A glutamine in a loop between two helices lay at the heart of this site on Protein HipA, with charged side chains scattered on either side. The binder set against it was an antibody Fv, the paired variable domains of a heavy and a light chain.

Target: MNMPNELNTRSERVVEEIRAEMARQQITVDALSEQSGIPISTLRRSVKGHRPFTINELFVITRLLDTTVVKIIQRTEDRLAA

Starting binder: VH: QVQLVQSGAEVKKPGESVKVSCKASGYTFTTYLIHWVRQAPGQGLEWMGWINPSDGETQYNEKFKGRVTITADKSTSTAYMELSSLRSEDTAVYYCARSDKNLDYWGQGTTVTVSS VL: DIQMTQSPSSLSASVGDRVTITCKASQNIDKYLAWYQQKPGKAPKLLISSASRLQSGVPSRFSGSGSGTDFTLTISSLQPEDFATYFCQQGYSDQTTFGQGTKVEIK

Predicted structure:
Amino acid sequence: MNMPNELNTRSERVVEEIRAEMARQQITVDALSEQSGIPISTLRRSVKGHRPFTINELFVITRLLDTTVVKIIQRTEDRLAA
Amino acid sequence: QVQLVQSGAEVKKPGESVKVSCKASGYTFTTYLIHWVRQAPGQGLEWMGWINPSDGETQYNEKFKGRVTITADKSTSTAYMELSSLRSEDTAVYYCARSDKNLDYWGQGTTVTVSS
Amino acid sequence: DIQMTQSPSSLSASVGDRVTITCKASQNIDKYLAWYQQKPGKAPKLLISSASRLQSGVPSRFSGSGSGTDFTLTISSLQPEDFATYFCQQGYSDQTTFGQGTKVEIK
């Protein structure tokens, strides 16, 4: 419970990578909600970083973004190493 | 059946403005971005910008530097593109297109002719 | 701005030929490239997304490959309905851009 800066940074970076991928794919939060079945209010909170994604949500969202959880995490780690 | 139907052809003089409409049907209008793309005679495709009909957010091609305005009317499921200070090189077919990751459905195109 | 350069600008081919069109980006765009087909007098039609993902309803003779800066659209056996102009588009940046187009004509 006492690693807040590193965990917060990684969690925030994962959300940033998902938002960046949404922008590149030109896909809205509304479209992701419709296609994933995740309620729009729930998904908006997760995309803003106010609610963590569950593991199942990450698998569904990344698949809809034509990528994988592994690739998103890889990009997060690569940005932190720079 | 997703459909984008655009307004009819327009003939304009230099310095005037044109506003092209794009009426969407067959899906929830606010779910997907609407892009505008133009094509001058014998030329390639040129992206002009997009709008998110849900909240009105826009992104524009920097080339047009304040000459283009894209709007959307949720109540009529219609997007609009207005191009001001028209020049002869603005003569083109103007397309609207829906974005689901890429431009998956296109309008039929609207020919805008700018001549003196 | 990311420039997209297609090669060739035009080509002539016979029905049954294998046709290859290339698209080169001025910088790394990862996989964020789409291919469109446009027939005379018609709006463009999306063929390929994410460099290699075939759109629903597009014949399997179309394929896309590449990543980074060099991308290829291949038509394995050209059909009469494939005579058209083909465009690539990068979706990597906020300023999306198209290639100049490749016209495929019947020999």

Every structure and outcome below is a computer prediction, untested at the bench. Residues are numbered sequentially along each chain, not by an antibody numbering scheme, and binder residues are labelled heavy or light.

At the start, heavy L33, H35 and S99 surrounded that glutamine, target Q26. The heavy chain also reached the helix carrying target A31, E34 and Q35, while the light chain faced target E21, R24, D66 and R75. A script chose the replacements, and each candidate was compared with its parent, the best design up to that point.

## Candidate 1: heavy 100

The first replacement was heavy D100→Y, in CDR-H3, where the aspartate had made a hydrogen bond to target Q35. The variant was predicted to bind more favorably than the starting design and became the parent.

The tyrosine lay against target I27, A31 and Q35. Elsewhere, heavy Y32 gained a hydrogen bond to target Q35 and light K31 a salt bridge to target E21, though light Y92 slipped off target R24. An uncharged side chain able to reach I27 probably suited this partly greasy patch better than a carboxylate did.

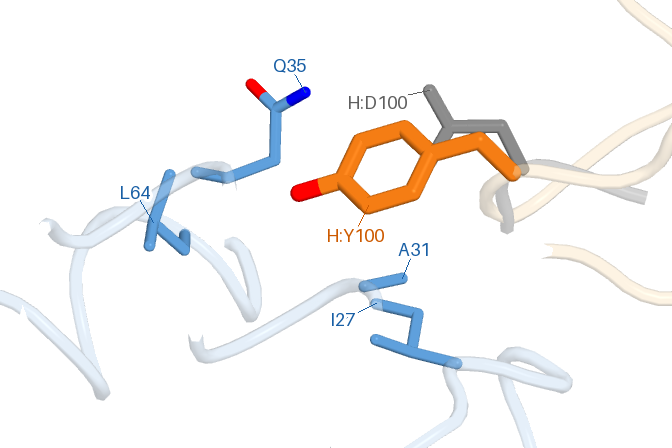
Heavy D100→Y beside target I27, A31, Q35 and L64, with the old side chain in gray, the new one in orange and target residues in blue. These views use one predicted model apiece and draw its polar contacts as dashes; a bond that most other predictions lack is treated as absent in the text.

## Candidate 2: heavy 54

Heavy S54→N changed a CDR-H2 serine that only grazed target D30. The binder's predicted hold on the target was about the same, so the parent stayed.

The asparagine brushed target D30 and R44 without gripping either, and the salt bridge from light K31 to target E21 dropped out. A modest polar swap at the rim apparently mattered little.

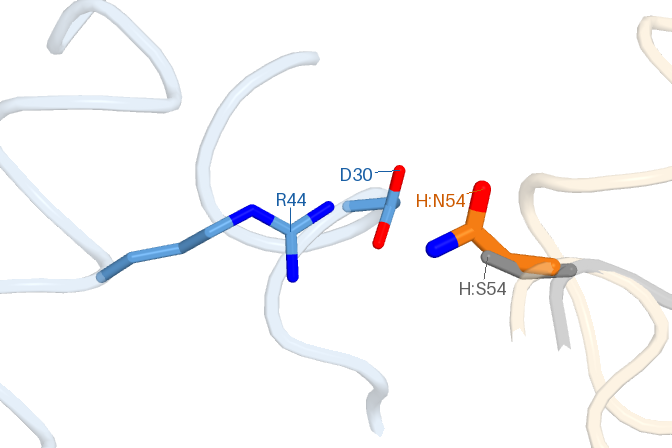
Heavy S54→N near target D30 and R44.

## Candidate 3: heavy 54 and 100, light 93

This candidate combined heavy S54→L, heavy Y100→N and light S93→G. Heavy S54 had skimmed target D30, heavy Y100 had rested on target I27, A31 and Q35, and light S93, in CDR-L3, had no lasting contact. With these changes, the complex was expected to be less stable, and they were dropped.

The variant had no reliable placement on the target, so there were no new contacts to read, and the loss could not be traced to any one replacement.

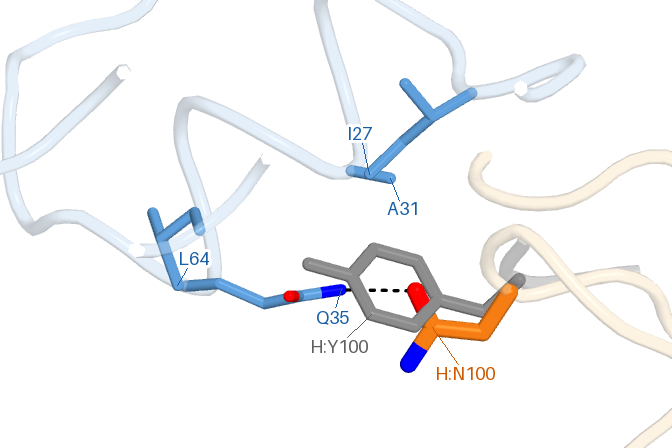
Heavy Y100→N with target I27, A31, Q35 and L64.

## Candidate 4: heavy 33, 35 and 101

Next came heavy L33→Y, H35→Y and K101→Q. The leucine had packed against target Q26 and T28, and the histidine had hydrogen-bonded to Q26. The lysine, in CDR-H3, had paired backbones with target Q25, touched I27, hydrogen-bonded to the L64 backbone and formed a salt bridge with D66. The variant was predicted to lower affinity and was set aside.

Its position on the target was uncertain. Two bulky rings may have crowded target Q26, and glutamine lacks the charge to pair with D66, but these effects could not be separated.

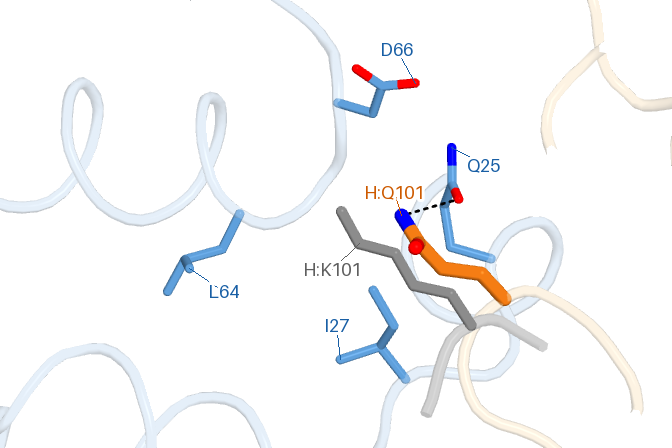
Heavy K101→Q with target Q25, I27, L64 and D66.

## Candidate 5: heavy 54 and 101, light 32

Here the replacements were heavy S54→E, heavy K101→T and light Y32→L. The serine had sat at the edge of target D30, and the lysine had spanned target Q25, I27, L64 and D66. Light Y32, in CDR-L1, had hydrogen-bonded to target E21 and lain across E21, R24 and Q25. My read of the prediction was a large loss in affinity, and the parent stood.

No dependable pose emerged. Plausibly the glutamate was repelled by target D30, the threonine could not pair with D66, or the leucine could not stand in for a ring and its hydroxyl.

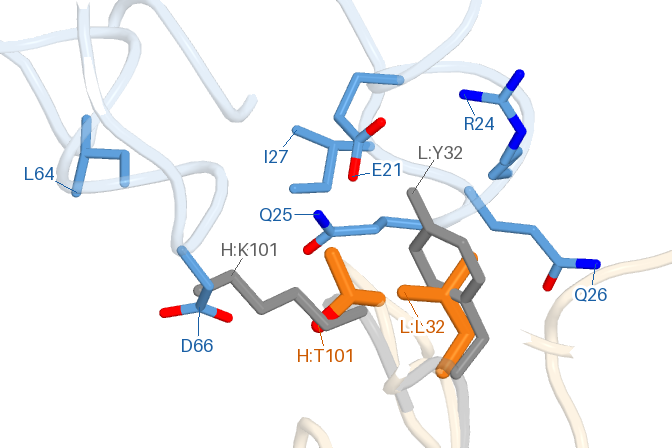
Heavy K101→T and light Y32→L, laid onto the parent's pose, with target E21, R24, Q25, Q26, I27, L64 and D66.

## Candidate 6: light 32

Light Y32→W altered only the tyrosine that covered target E21, R24 and Q25 and hydrogen-bonded to E21. With tryptophan in place, the modelled binder engaged the target worse than the parent did, and the change was discarded.

The pose again became uncertain, this time through a single replacement. Being aromatic was evidently not enough, which suggested that tyrosine's size, its hydroxyl or both mattered here.

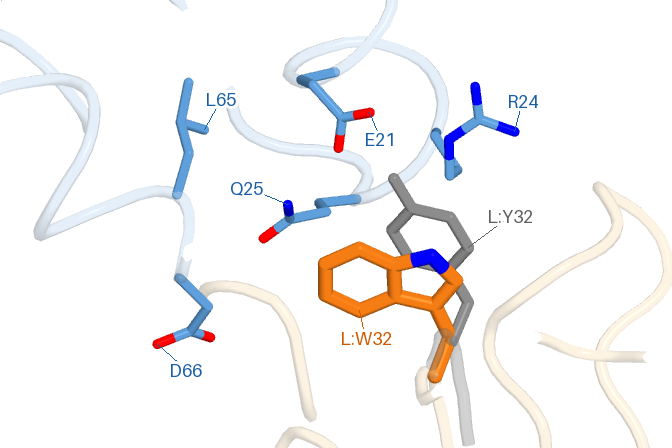
Light Y32→W with target E21, R24, Q25, L65 and D66.

## Candidate 7: light 91

Light G91→T put a side chain on a CDR-L3 glycine that had scarcely reached target R24. This variant was computed to bind far more favorably than the parent and took its place.

The threonine hydrogen-bonded to the backbone of target R24 and packed against Q26. Heavy S99 also closed in on Q26, and hydrogen bonds formed from heavy S54 to target D30 and from light Y32 to target R75. Lost were the links from heavy H35 to target Q26, heavy Y32 to target Q35 and light K31 to target E21. The likely explanation was that threonine filled a gap beside the central glutamine while satisfying a backbone polar group.

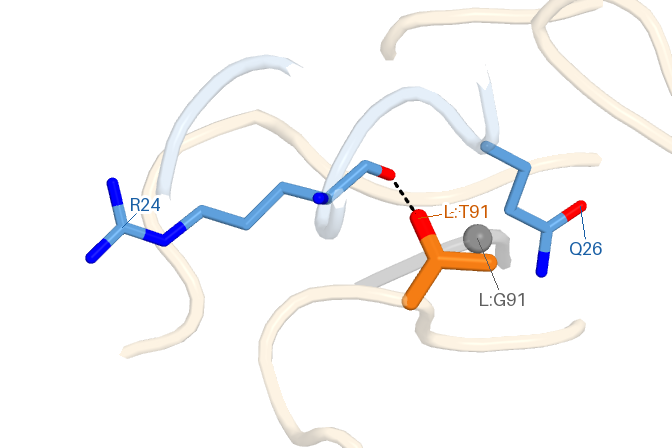
Light G91→T with target R24 and Q26.

## Candidate 8: light 92

One position along, light Y92→D replaced a tyrosine that leaned on target R24. The computed grip on the target was essentially unchanged, and the parent was retained.

The aspartate formed a salt bridge with R24, while light Y32 lost its hydrogen bond to target R75. The arginine seemed to accept either a ring or an opposite charge, perhaps because an exposed salt bridge gains little over contact with water.

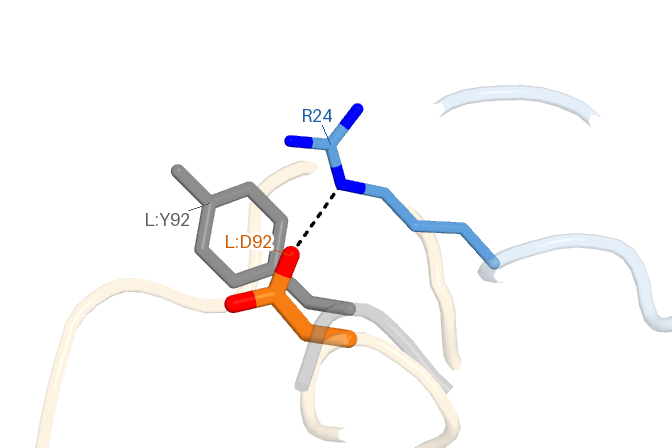
Light Y92→D beside target R24.

## Candidate 9: heavy 100 and 103, light 32

This set was heavy Y100→Q, heavy L103→M and light Y32→L. Heavy Y100 had covered target I27, A31 and Q35, and heavy L103 had just reached target Q26. Light Y32 had packed on target E21 and R24 and hydrogen-bonded to E21 and R75. The complex was predicted to be much less stable, so none of the three was kept.

No trustworthy pose was found. Light Y32 was a natural suspect, given candidate 6, but the heavy-chain changes could also have contributed.

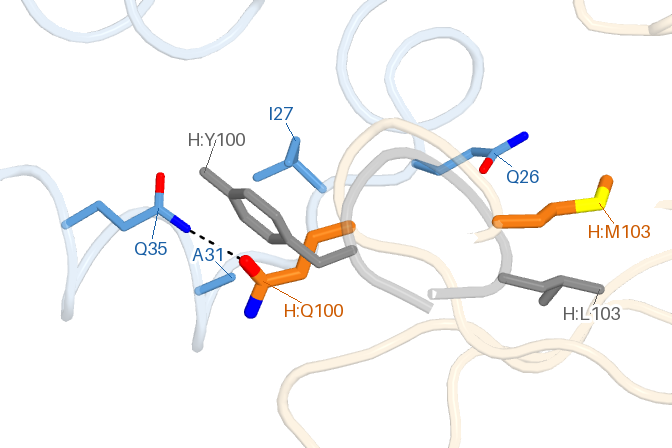
Heavy Y100→Q and L103→M with target Q26, I27, A31 and Q35.

## Candidate 10: heavy 30, 31 and 102

Heavy T30→K and T31→N, in CDR-H1, arrived with heavy N102→G, in CDR-H3. Heavy T30 had lightly touched target D30. Heavy T31 had packed against target D30 and A31, with its backbone hydrogen-bonded to target T28, and heavy N102 had grazed target Q25 and Q26. The combination was predicted to enhance affinity and became the parent.

Heavy K30 formed a salt bridge with target D30. Heavy N31 kept its contacts with target T28 and D30 and added a backbone-to-backbone hydrogen bond with A31, while heavy G102 only brushed target Q25. Heavy T28 and Y32 gained contacts along target E34 and Q35, although light D30 and Y32 let go of target R75. A closer fit of CDR-H1 to this acidic helix was the probable benefit, but no single replacement could claim it.

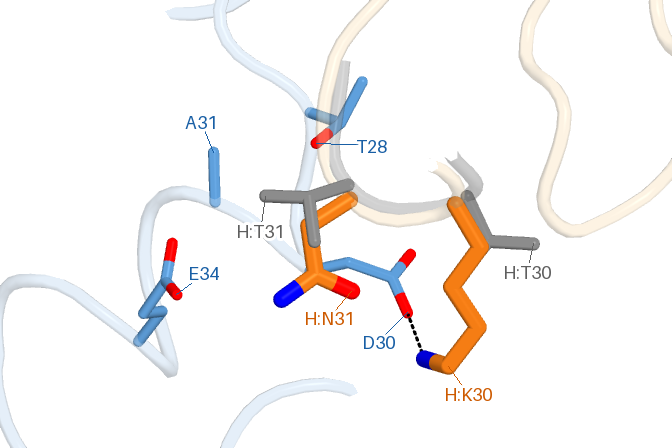
Heavy T31→N and T30→K with target T28, D30, A31 and E34.

## Candidate 11: heavy 31

Heavy N31→F exchanged the asparagine that rested on target D30 and made backbone hydrogen bonds to target T28 and A31. I read the computed result as a loss in affinity, and the asparagine stayed.

The phenylalanine kept the bond to target T28 and packed on D30 and E34, but the bond to A31 vanished. So did the salt bridge from heavy K30 to target D30 and the hydrogen bond from heavy T28 to target E34. Light S50 picked up a hydrogen bond to target D66. A large nonpolar ring between two carboxylates probably disturbed the polar network around it.

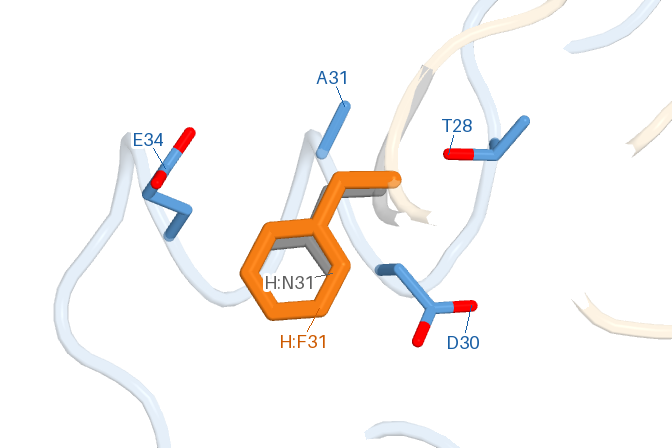
Heavy N31→F with target T28, D30, A31 and E34.

## Candidate 12: heavy 100 and 104, light 31

This candidate carried heavy Y100→N, heavy D104→A and light K31→R. The tyrosine had packed on target I27, A31 and Q35, the aspartate had made no steady contact, and the lysine had hydrogen-bonded to the backbone of target D66. With all three in place, the target was predicted to be engaged better, and this became the parent.

Light R31 formed a salt bridge with target E21 and hydrogen bonds to the L65 and D66 backbones, despite lying near the positive R75. Heavy N100 still touched target I27 and hydrogen-bonded to Q35, heavy N31 gained a bond to target E34, and heavy A104 made no steady contact.

Arginine's broad, hydrogen-bonding tip may have helped, though it was not tested alone. Heavy Y100→N had also appeared in candidate 3, a reminder that a losing group does not condemn each of its members.

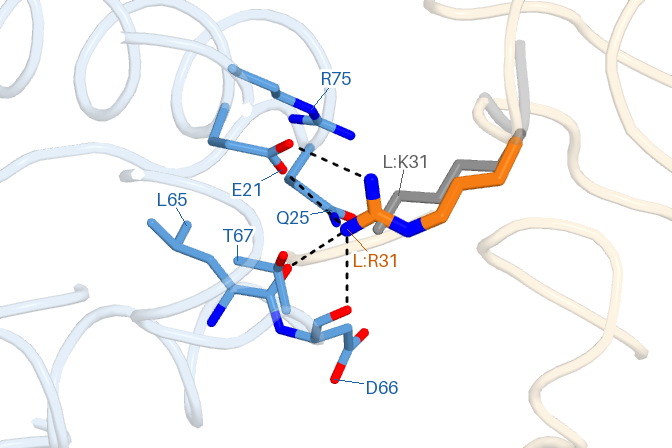
Light K31→R with target E21, Q25, L65, D66, T67 and R75.

## Candidate 13: heavy 31 and 99, light 32

The replacements were heavy N31→I, heavy S99→V and light Y32→F. The asparagine had hydrogen-bonded to target T28, A31 and E34, the serine to the backbone of target Q26, and the tyrosine to target E21 and R75. The variant was predicted to bind far less favorably than the parent and was dropped.

All three new side chains packed against the target: isoleucine on D30, A31 and E34, valine on Q26, and phenylalanine on E21, R24 and Q25. Of their hydrogen bonds, only the backbone link to target T28 survived, and heavy K30 lost its salt bridge. Taken together, nonpolar packing seemed a poor substitute for polar partners.

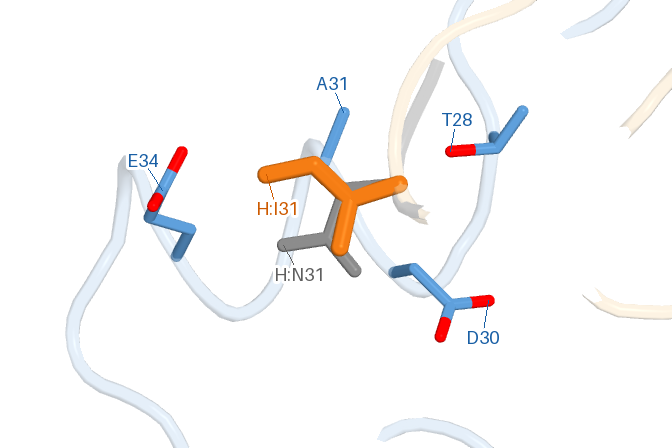
Heavy N31→I with target T28, D30, A31 and E34.

## Candidate 14: heavy 30 and 102, light 31

Heavy K30→T, heavy G102→N and light R31→K restored three starting residues. Heavy K30 had paired with target D30, heavy G102 had skimmed target Q25, and light R31 had linked target E21 to the L65 and D66 backbones. The binder's predicted hold was much weaker, and the parent stayed.

The threonine hardly reached target D30, the asparagine grazed Q25 and Q26, and the lysine kept only the bond to the D66 backbone. The loss of salt bridges on both flanks was a likely cause, though the result spoke only for the three changes as a group.

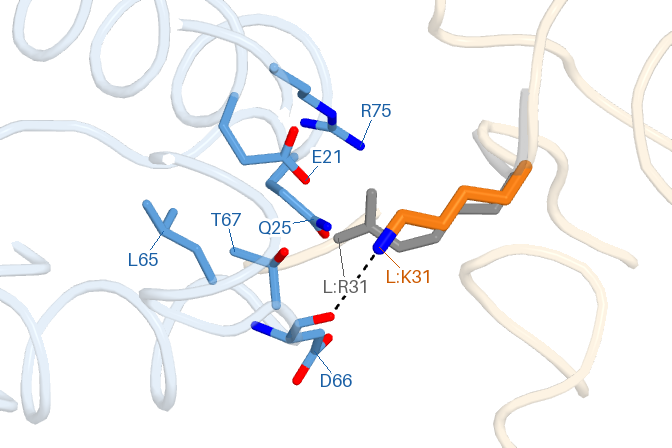
Light R31→K with target E21, Q25, L65, D66, T67 and R75.

## Candidate 15: heavy 52 and 54, light 50

Heavy N52→G and S54→D, in CDR-H2, came with light S50→I, in CDR-L2. The asparagine had barely met target T28, heavy S54 had hydrogen-bonded to target D30, and light S50 had brushed target Q25 and D66. The resulting complex was expected to be less stable, and it was not kept.

The glycine had no steady contact, and the isoleucine packed on target Q25 and D66. The aspartate gained a salt bridge to target R44 but sat close to the negative D30. Heavy N31 lost its backbone bond to target A31, and heavy N100 and K101 lost packing on target I27 and D66, respectively. Charge repulsion or crowding near D66 may have outweighed the gains.

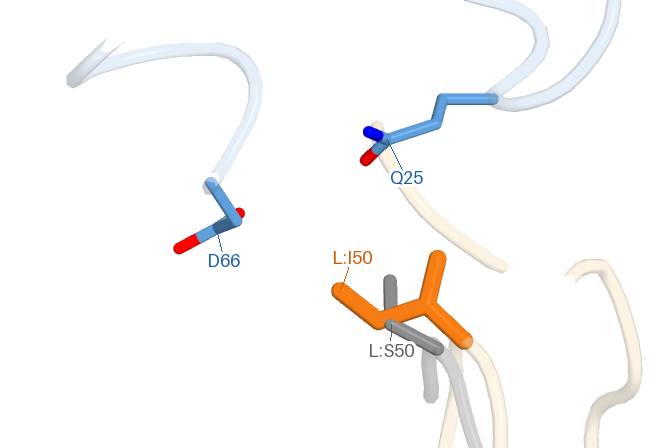
Light S50→I with target Q25 and D66.

## What the target wants

The best design was candidate 12, predicted to bind far better than the start, with a confidently modelled interface. It carried heavy T30→K, T31→N, D100→N, N102→G and D104→A, along with light K31→R and G91→T.

Final binder: VH: QVQLVQSGAEVKKPGESVKVSCKASGYTFKNYLIHWVRQAPGQGLEWMGWINPSDGETQYNEKFKGRVTITADKSTSTAYMELSSLRSEDTAVYYCARSNKGLAYWGQGTTVTVSS VL: DIQMTQSPSSLSASVGDRVTITCKASQNIDRYLAWYQQKPGKAPKLLISSASRLQSGVPSRFSGSGSGTDFTLTISSLQPEDFATYFCQQTYSDQTTFGQGTKVEIK

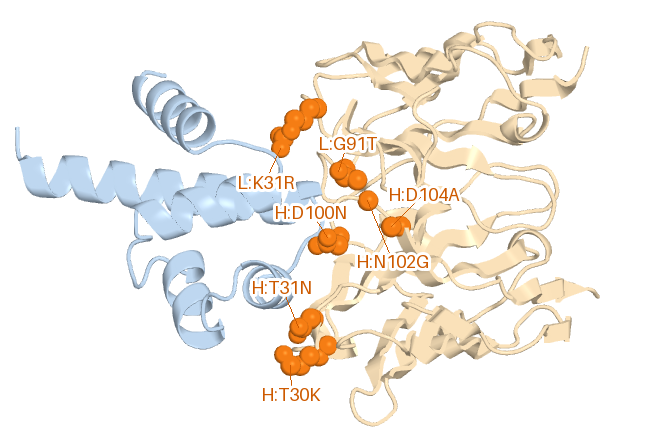
The whole final complex, with the target in pale blue, the binder in pale orange and side chains that differ from the start as orange spheres.

At the center, the predictions favored a close fit around target Q26. Threonine at light 91 gave the clearest gain from a single replacement, joining heavy L33 and the hydrogen-bonding heavy S99. Nearby, heavy 100 did well with an uncharged residue reaching target I27 and Q35, either tyrosine or, in combination, asparagine.

On the flanks, the favored designs met acidic residues with positive or polar ones. Heavy K30, N31, Y32 and S54 lined target D30 and E34, heavy K101 and light R53 paired with target D66, and light R31 reached target E21. Several of these were never tested singly. Light 32 favored tyrosine, bonded to target E21 and R75, while heavy 54 tolerated asparagine and light 92 tolerated aspartate.

The predictions argued against tryptophan at light 32 and phenylalanine at heavy 31. Less directly, they discouraged removing the charge at heavy 101, putting an acid beside target D30, and trading hydrogen-bonding side chains for greasy ones on this largely polar surface.